Client: Which surface of the target does this binder cover?

Consultant: The target is a transthyretin-like family protein from Bursaphelenchus, possibly a single domain of it. The 87-residue minibinder covers part of its strands and the adjoining loops, where charged and aromatic side chains mix.

Client: These are the sequences.

Target: MLLLTATIVCLVGVVNSESQGITASGGLTCNGEPLTGANVKFIERDRFVFDPDDLVANVKTDSEGMFHITGRTEEITSIEPYLHFYYRCGSTDCQHFSIRIDDKFIETGDDQRPYDFGIREVSNITGVYMHENC

Starting binder: MSPKEAVKRLGREINSVVTELSEEEIKERIEELIEQYEKEDKNLEIELLDFEAEGNELRFIVRINNKEYEVLFEFFEDGVERFIRLL

The two are predicted to dock like this:
Amino acid sequence: MLLLTATIVCLVGVVNSESQGITASGGLTCNGEPLTGANVKFIERDRFVFDPDDLVANVKTDSEGMFHITGRTEEITSIEPYLHFYYRCGSTDCQHFSIRIDDKFIETGDDQRPYDFGIREVSNITGVYMHENC
Amino acid sequence: MSPKEAVKRLGREINSVVTELSEEEIKERIEELIEQYEKEDKNLEIELLDFEAEGNELRFIVRINNKEYEVLFEFFEDGVERFIRLL
């Protein structure tokens, strides 16, 4: 009786992380005036339940209320990129909203896929949160 | 105490334990704080409407008098951020 020796070929699966990121530009106004010094954060959300979100980059809006933010992170799976905005406009409370950057703007390798946020009036943004710190 | 002040206080007090307690213990603490606030201020009526913990977020909804607030905790590597929204 021929005993089939099962040669277990251990295929060492190479699981590569990939450098992924976004590049975004835009501006904020508060009641028609440039919103200077607002915090803009690039946050990467992880779909795994026990992995916290990552702060990838943080900039402030300049004297014209404009921002340019870029960052890269190493992830095995596709990133979930968000921009978080923190500011004060017409309130002593820090105000916050976030947006999901569409996957088509995710940059890998040498790809350049800049996201144009445009210029947005924050008093027109609905569903904003109060946050303790700006 | 105004509804806005009450929800901010509730958020701060939960923030102090949110990384130390289980999901069920946090819910119980919210209910205890609600009872405490109503005892301290007879003009407050507070009801927990919803509570969810999923992934790196913990979220609950309270009605304070006639206003509904969402309280959201988001967990980051370097800490917890707290957000409050009038619905």

Consultant: All structures and outcomes here are computed: a structure prediction model's rating of the interface settles each verdict, with no assay behind it. Each round mutates the best binder so far, called the template, and is compared with it.

Client: What does K8L/E70Q do to the starting binder?

Consultant: Predicted affinity decreases sharply. In the template, K8 on helix 1 forms a salt bridge with target D93, while E70 on strand 3 lies against target Y129 and hydrogen-bonds to it. Both mutations remove a charge, but the model cannot place the variant reliably, so its contacts are unknown.

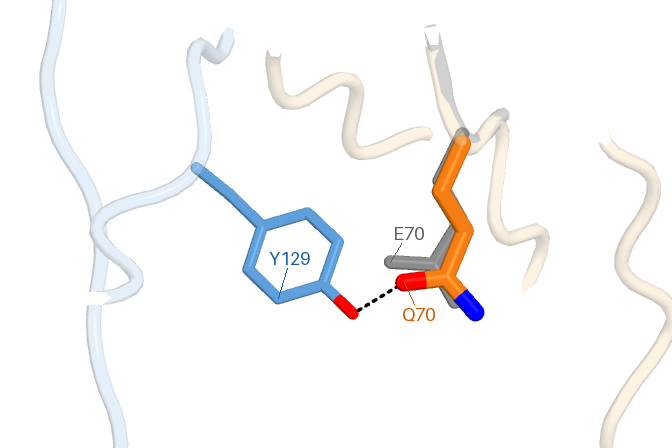
E70Q beside target Y129, with the old side chain gray, the new one orange and target residues blue. These views use one predicted model apiece and draw its polar contacts as dashes; only those that persist from model to model count as bonds in the text.

Client: And E57R/E74S?

Consultant: That variant is less likely to bind, by the model, and its placement is also uncertain. E57 on strand 2 normally pairs with target R45, so an arginine could be repelled. Serine at 74, on strand 3, removes a negative charge beside target D53, but may also give up the packing there.

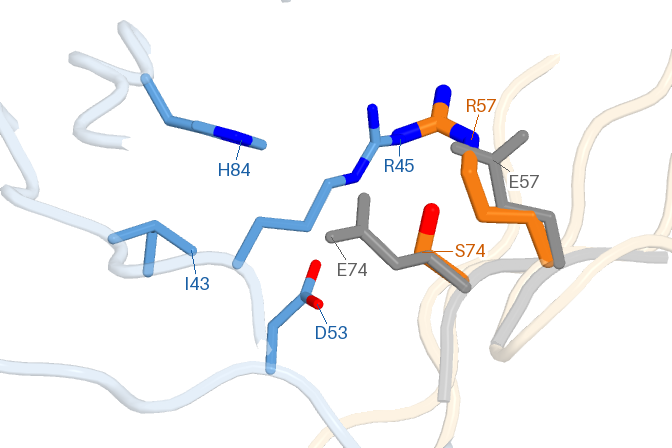
E57R and E74S with target I43, R45, D53 and H84.

Client: How does A53G/R82L fare?

Consultant: It is superior by the score and becomes the template. Binder position 53, on strand 1, has no lasting target contact either way. On strand 4, L82 keeps the backbone hydrogen bond to target H131 but loses arginine's salt bridge with target E132. That bridge appears dispensable, though the contacts do not explain the gain.

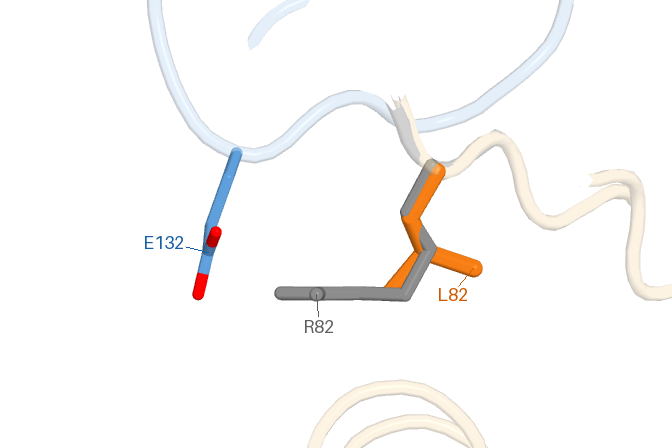
R82L next to target E132.

Client: What about N15K/G55K?

Consultant: Predicted affinity increases, and both mutations join the template. N15 on helix 1 had no stable contact, whereas the longer, positive K15 forms a salt bridge with target E132, against which binder L82 now rests too. In a binder loop, G55 grazed target V49, and K55 finds no consistent partner. The new charge pair is a plausible cause, but it is not isolated.

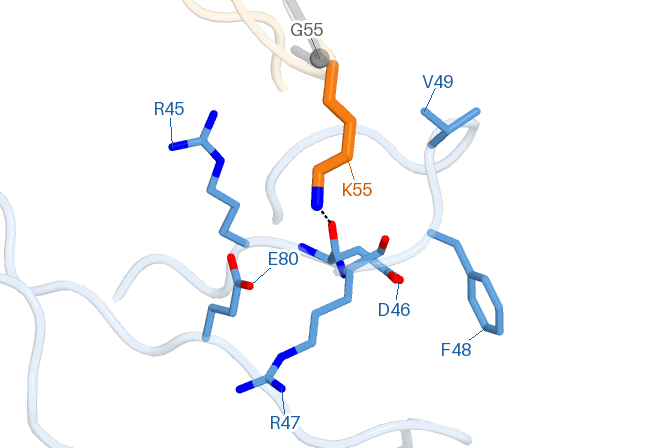
G55K near target R45, D46, R47, F48, V49 and E80.

Client: What happens with K15A/E70I?

Consultant: The pair is expected to reduce affinity greatly. Alanine loses the bridge to target E132, and L82 stops packing there. Isoleucine cannot hydrogen-bond to target Y129 and only brushes it. Binder N56 and R85 also lose hydrogen bonds to the target backbone, at D51 and G127 respectively, suggesting that the disturbance spreads.

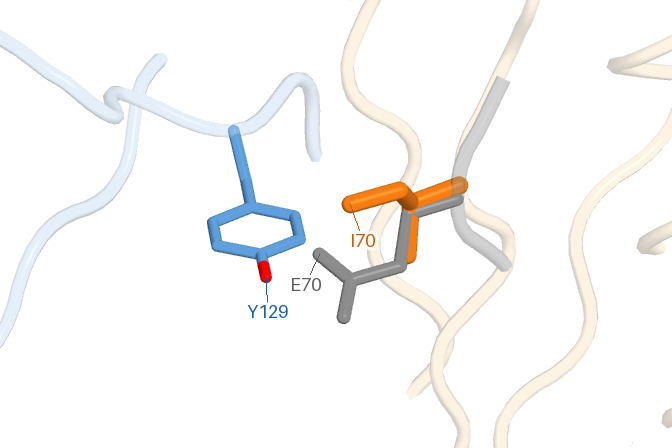
E70I beside target Y129.

Client: And N56K/L82I?

Consultant: By the score, it is far inferior. N56, in a binder loop, hydrogen-bonds to target D53 and the backbone of D51. Lysine keeps the D51 bond, reaches the target's D46 backbone, leans on V49 and forms a salt bridge with D53. I82 retains leucine's contacts. These contacts do not account for the drop, and a richer set of them need not mean a better design.

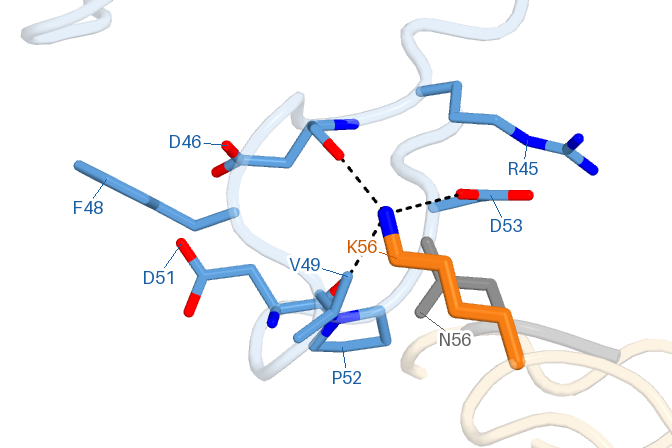
N56K among target R45, D46, F48, V49, D51, P52 and D53.

Client: How about N56A/F83K?

Consultant: Predicted affinity decreases. Alanine gives up the hydrogen bonds of N56. F83, on strand 4, nestles among the rings of target Y86, H96, Y129 and H131; lysine adds a hydrogen bond to H96 but loses Y86. Binder E81 gains a bridge to target K41, while L82 loses its bond to target H131 and R85 leaves target V128. A flexible, charged chain probably fills this aromatic site less well.

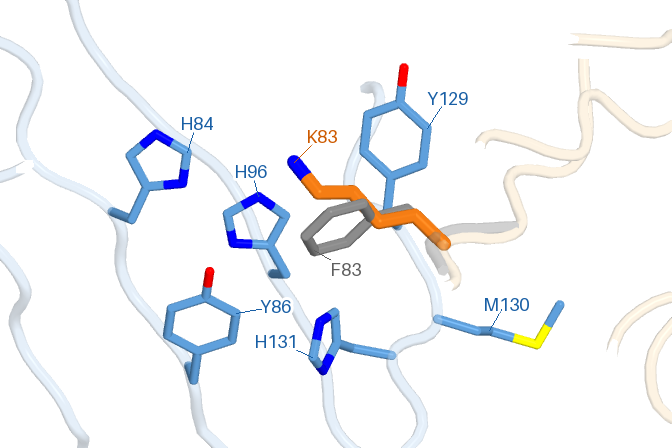
F83K with target H84, Y86, H96, Y129, M130 and H131.

Client: What does L72I/F75I do?

Consultant: The model makes it much less likely to bind. Both positions lie on strand 3. I72 still touches target Y129, as leucine did, but binder E70 no longer packs on that ring. I75 loses the backbone-to-backbone hydrogen bond that F75 made with target D53. Branching close to the backbone may shift the strand, even though the side chains stay hydrophobic.

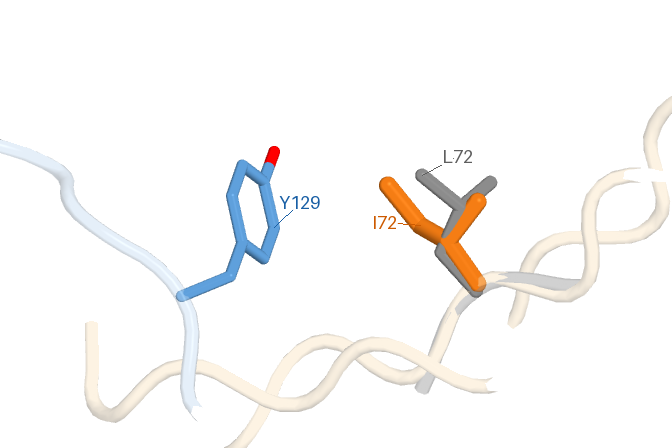
L72I beside target Y129.

Client: And K55E/F83L?

Consultant: It comes out inferior by the score. E55 only skims target V49, where lysine had no firm contact. L83 keeps target H96, Y129 and H131 but, like K83, misses Y86. The bonds from binder N56 to target D51 and from L82 to target H131 also go. Hydrophobicity alone may not replace phenylalanine's broad ring, although the charge reversal at 55 could contribute.

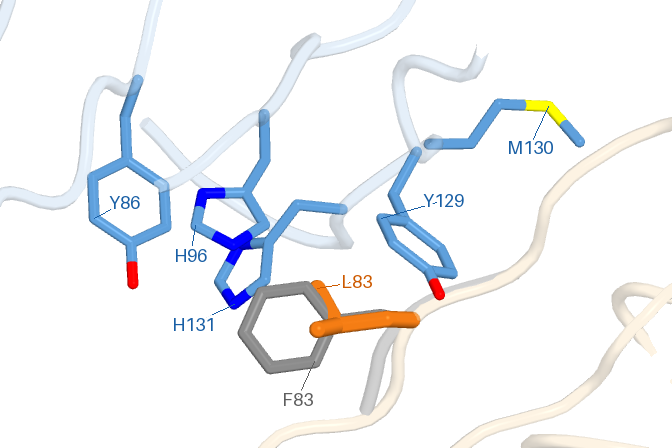
F83L with target Y86, H96, Y129, M130 and H131.

Client: What follows from K8I/L82T?

Consultant: These mutations are expected to reduce affinity. I8 trades the salt bridge with target D93 for packing on target M130. The smaller T82 keeps its backbone bond to target H131 but no longer rests on E132. Binder R85 leaves target V128, and a new hydrogen bond from K55 to the backbone of target R47 apparently fails to compensate.

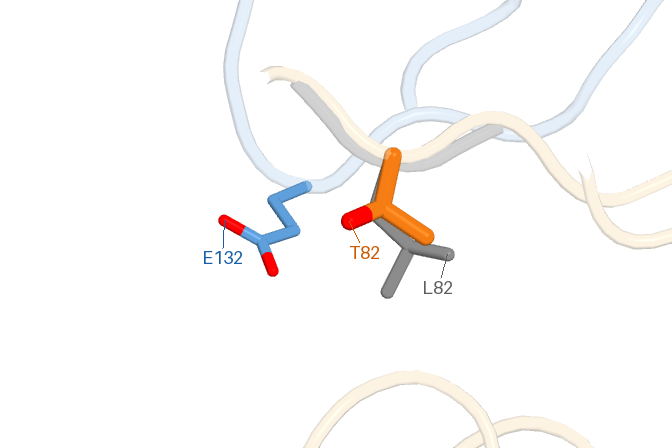
L82T next to target E132.

Client: How does K4Y/F75M compare?

Consultant: Predicted affinity decreases steeply. On helix 1, Y4 still lies against target M130, but offers target D93 a neutral hydrogen bond in place of lysine's salt bridge. Binder K8 loses its bridge to D93 too, and I84 stops packing on M130. M75 preserves the backbone bond to target D53. Leaving D93 without either positive partner is a likely cost, though methionine may share the blame.

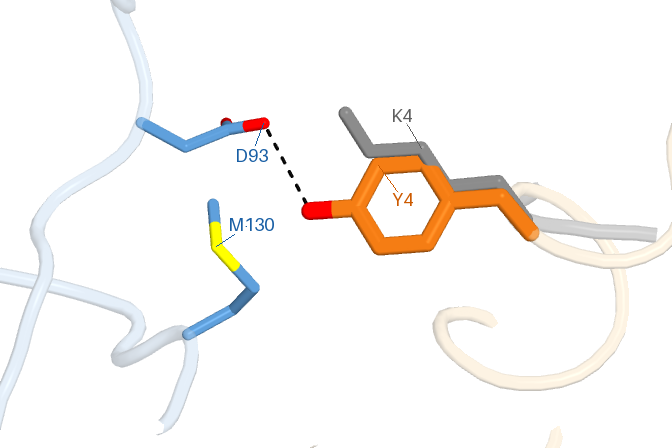
K4Y with target D93 and M130.

Client: What about E74H/L82N?

Consultant: This design is less likely to bind, by the model. H74 still packs on target D53 and replaces a like-charge encounter with a hydrogen bond, which looks favorable locally. However, the polar N82 keeps only the backbone bond to target H131, losing the packing on E132. Binder N56 also loses its bond to target D51, and R85 its contact with target V128.

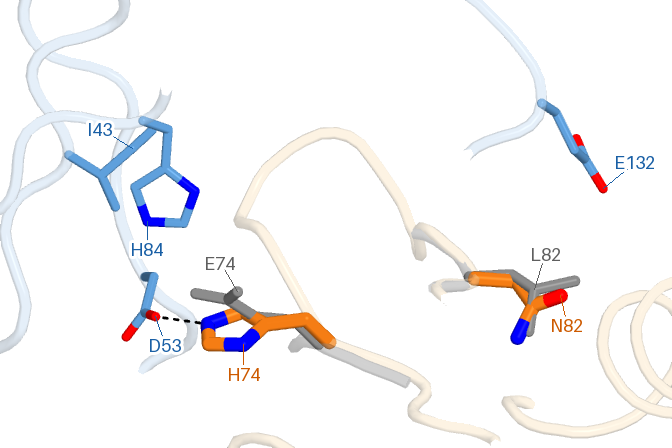
L82N and E74H with target I43, D53, H84 and E132.

Client: And K8Q/E70Y?

Consultant: The score ranks it inferior. Neutral Q8 makes only glancing contact with target D93 and M130, without lysine's salt bridge. Y70 rests on target Y129 but lacks glutamate's hydrogen bond, and binder R85 loses its bonds to Y129 and the target's G127 backbone. E70 may help organize the polar contacts around that tyrosine.

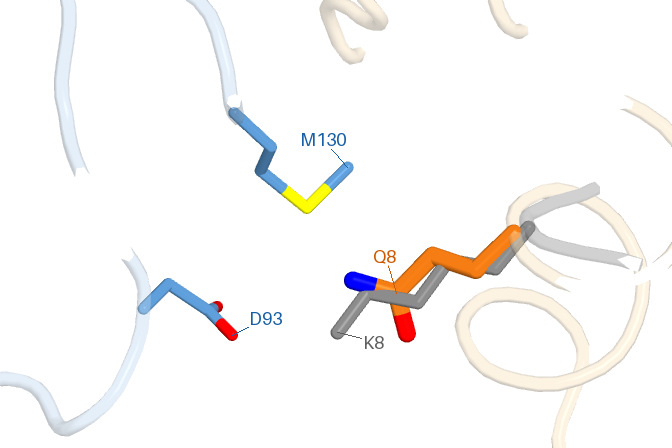
K8Q with target D93 and M130.

Client: What does L49I/V80P do?

Consultant: It is expected to enhance affinity, and this design becomes the template. Neither binder position, 49 on strand 1 or 80 on strand 4, holds a contact with the target before or after. Binder E81 even loses its hydrogen bond to target Y86, and R85 its packing on target V128. Proline restricts the backbone and might steady the binder's shape, but the contacts leave the gain unexplained.

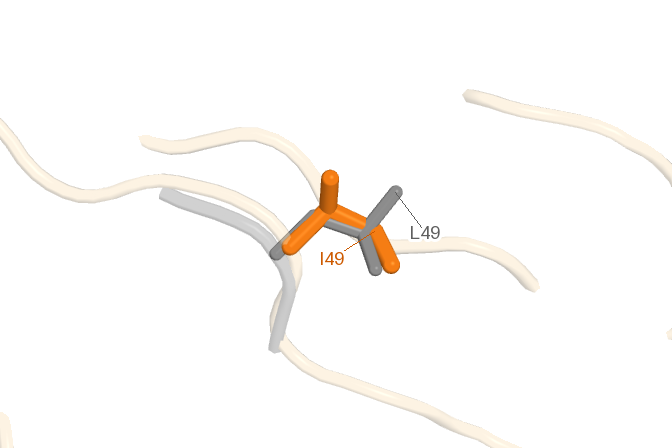
L49I, with no target residue near enough to draw.

Client: How about E54R/E77D?

Consultant: Predicted affinity is essentially unchanged, so the template stays. Binder position 54, on strand 1, engages the target with neither side chain. In a binder loop, E77 lies against target P52 and D54; the shorter aspartate loses that packing but keeps the backbone bond to target D53 and stays near the like charge of D54. Binder K55 gains contact with target R45.

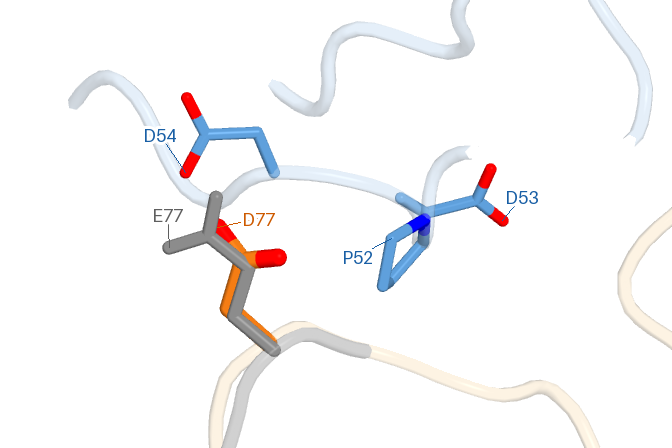
E77D beside target P52, D53 and D54.

Client: And E77D/R85K?

Consultant: It is about as likely to bind as the template, by the model, and is not kept. This time D77 loses the backbone bond to target D53 as well as its packing. On strand 4, K85 lies against target G127 and Y129 as arginine did, without the hydrogen bond to the G127 backbone. Those lost contacts seem to matter little here.

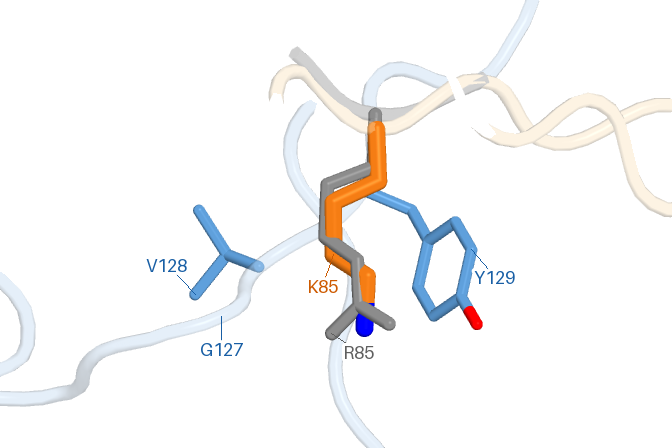
R85K with target G127, V128 and Y129.

Client: What happens with E74H/E77D?

Consultant: Predicted affinity decreases. In the current template, E74 forms a salt bridge with target R45 as well as lying against target D53. Histidine hydrogen-bonds to D53 but forfeits the bridge. D77 again loses its packing while keeping its backbone bond. Since E77D is tolerated in the two preceding rounds, E74H is the likelier cause.

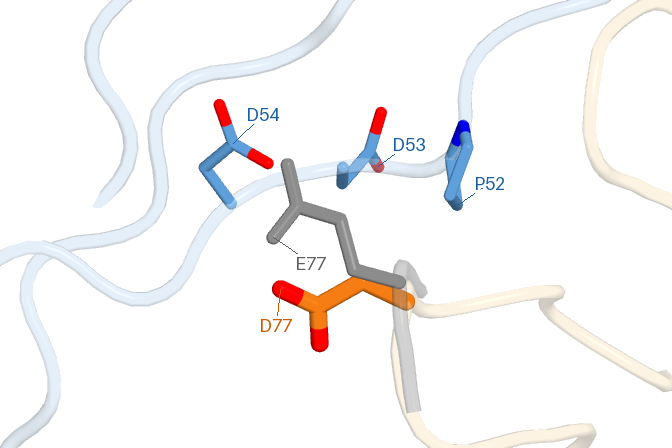
E77D near target P52, D53 and D54.

Client: And K67E/E74H?

Consultant: This pair is expected to reduce affinity. Binder position 67, on strand 3, has no regular target contact with either charge. H74 again exchanges the bridge with target R45 for a hydrogen bond to D53. Every variant carrying E74H falls behind, which suggests that glutamate suits this spot despite the nearby acid, although the mutation never appears alone.

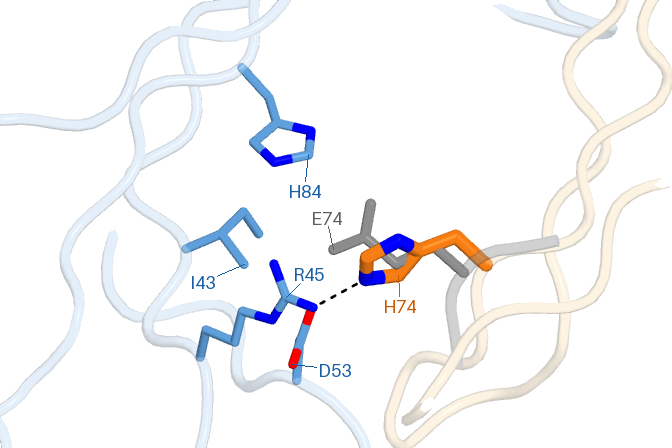
E74H with target I43, R45, D53 and H84.

Client: What does K4R/F76E do?

Consultant: The design is far less likely to bind, by the model. R4 keeps lysine's contacts with target D93 and M130. In a binder loop, F76 packed against target I43 and D53; glutamate loses both and puts a negative charge beside D53. Binder N56 and F75 lose their hydrogen bonds to D53, and E74 its packing there. Replacing the ring with an acid probably unsettles this whole patch.

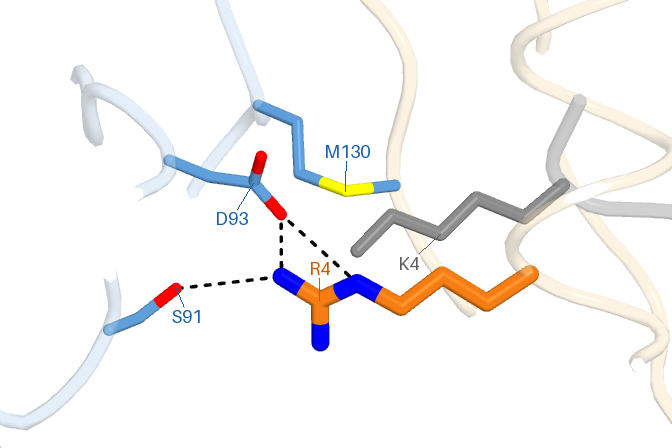
K4R with target S91, D93 and M130.

Client: Which design is best overall?

Consultant: The template carrying N15K/L49I/A53G/G55K/V80P/R82L, which is far superior to the start by the score. Its interface is predicted with confidence, and there K55 touches target V49 and hydrogen-bonds to the backbone of target R47.

Final binder: MSPKEAVKRLGREIKSVVTELSEEEIKERIEELIEQYEKEDKNLEIELIDFEGEKNELRFIVRINNKEYEVLFEFFEDGPELFIRLL

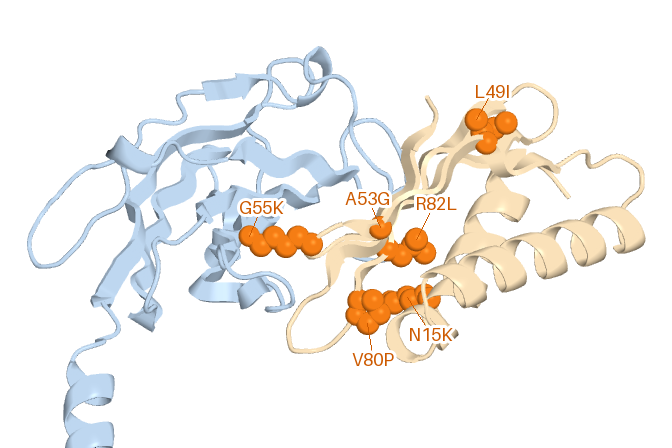
The final complex, with the target pale blue, the binder pale orange and side chains that differ from the start as orange spheres.

Client: So what does this target want from a binder?

Consultant: Mutations come in pairs, so individual preferences remain inferences. The predictions favor positive side chains on helix 1, at 4 and 8 facing target D93 and at 15 facing target E132, and glutamates at 57 and 74 facing target R45.

Around target Y129, they favor a hydrogen-bonding glutamate at 70, leucine at 72 and phenylalanine at 83, which also reaches target Y86, H96 and H131. Beside these, binder L82 and I84 make backbone bonds to target H131 and M130. Around target D53, they favor a compact polar N56, the backbone bond of F75, and the ring of F76 against target I43.

Binder positions 77 and 85 appear to tolerate conservative changes. The predictions argue against removing the helix's positive charges, replacing the phenylalanines, shrinking L82, or putting histidine at 74 or an acid at 76, even when a variant gains a hydrogen bond along the way.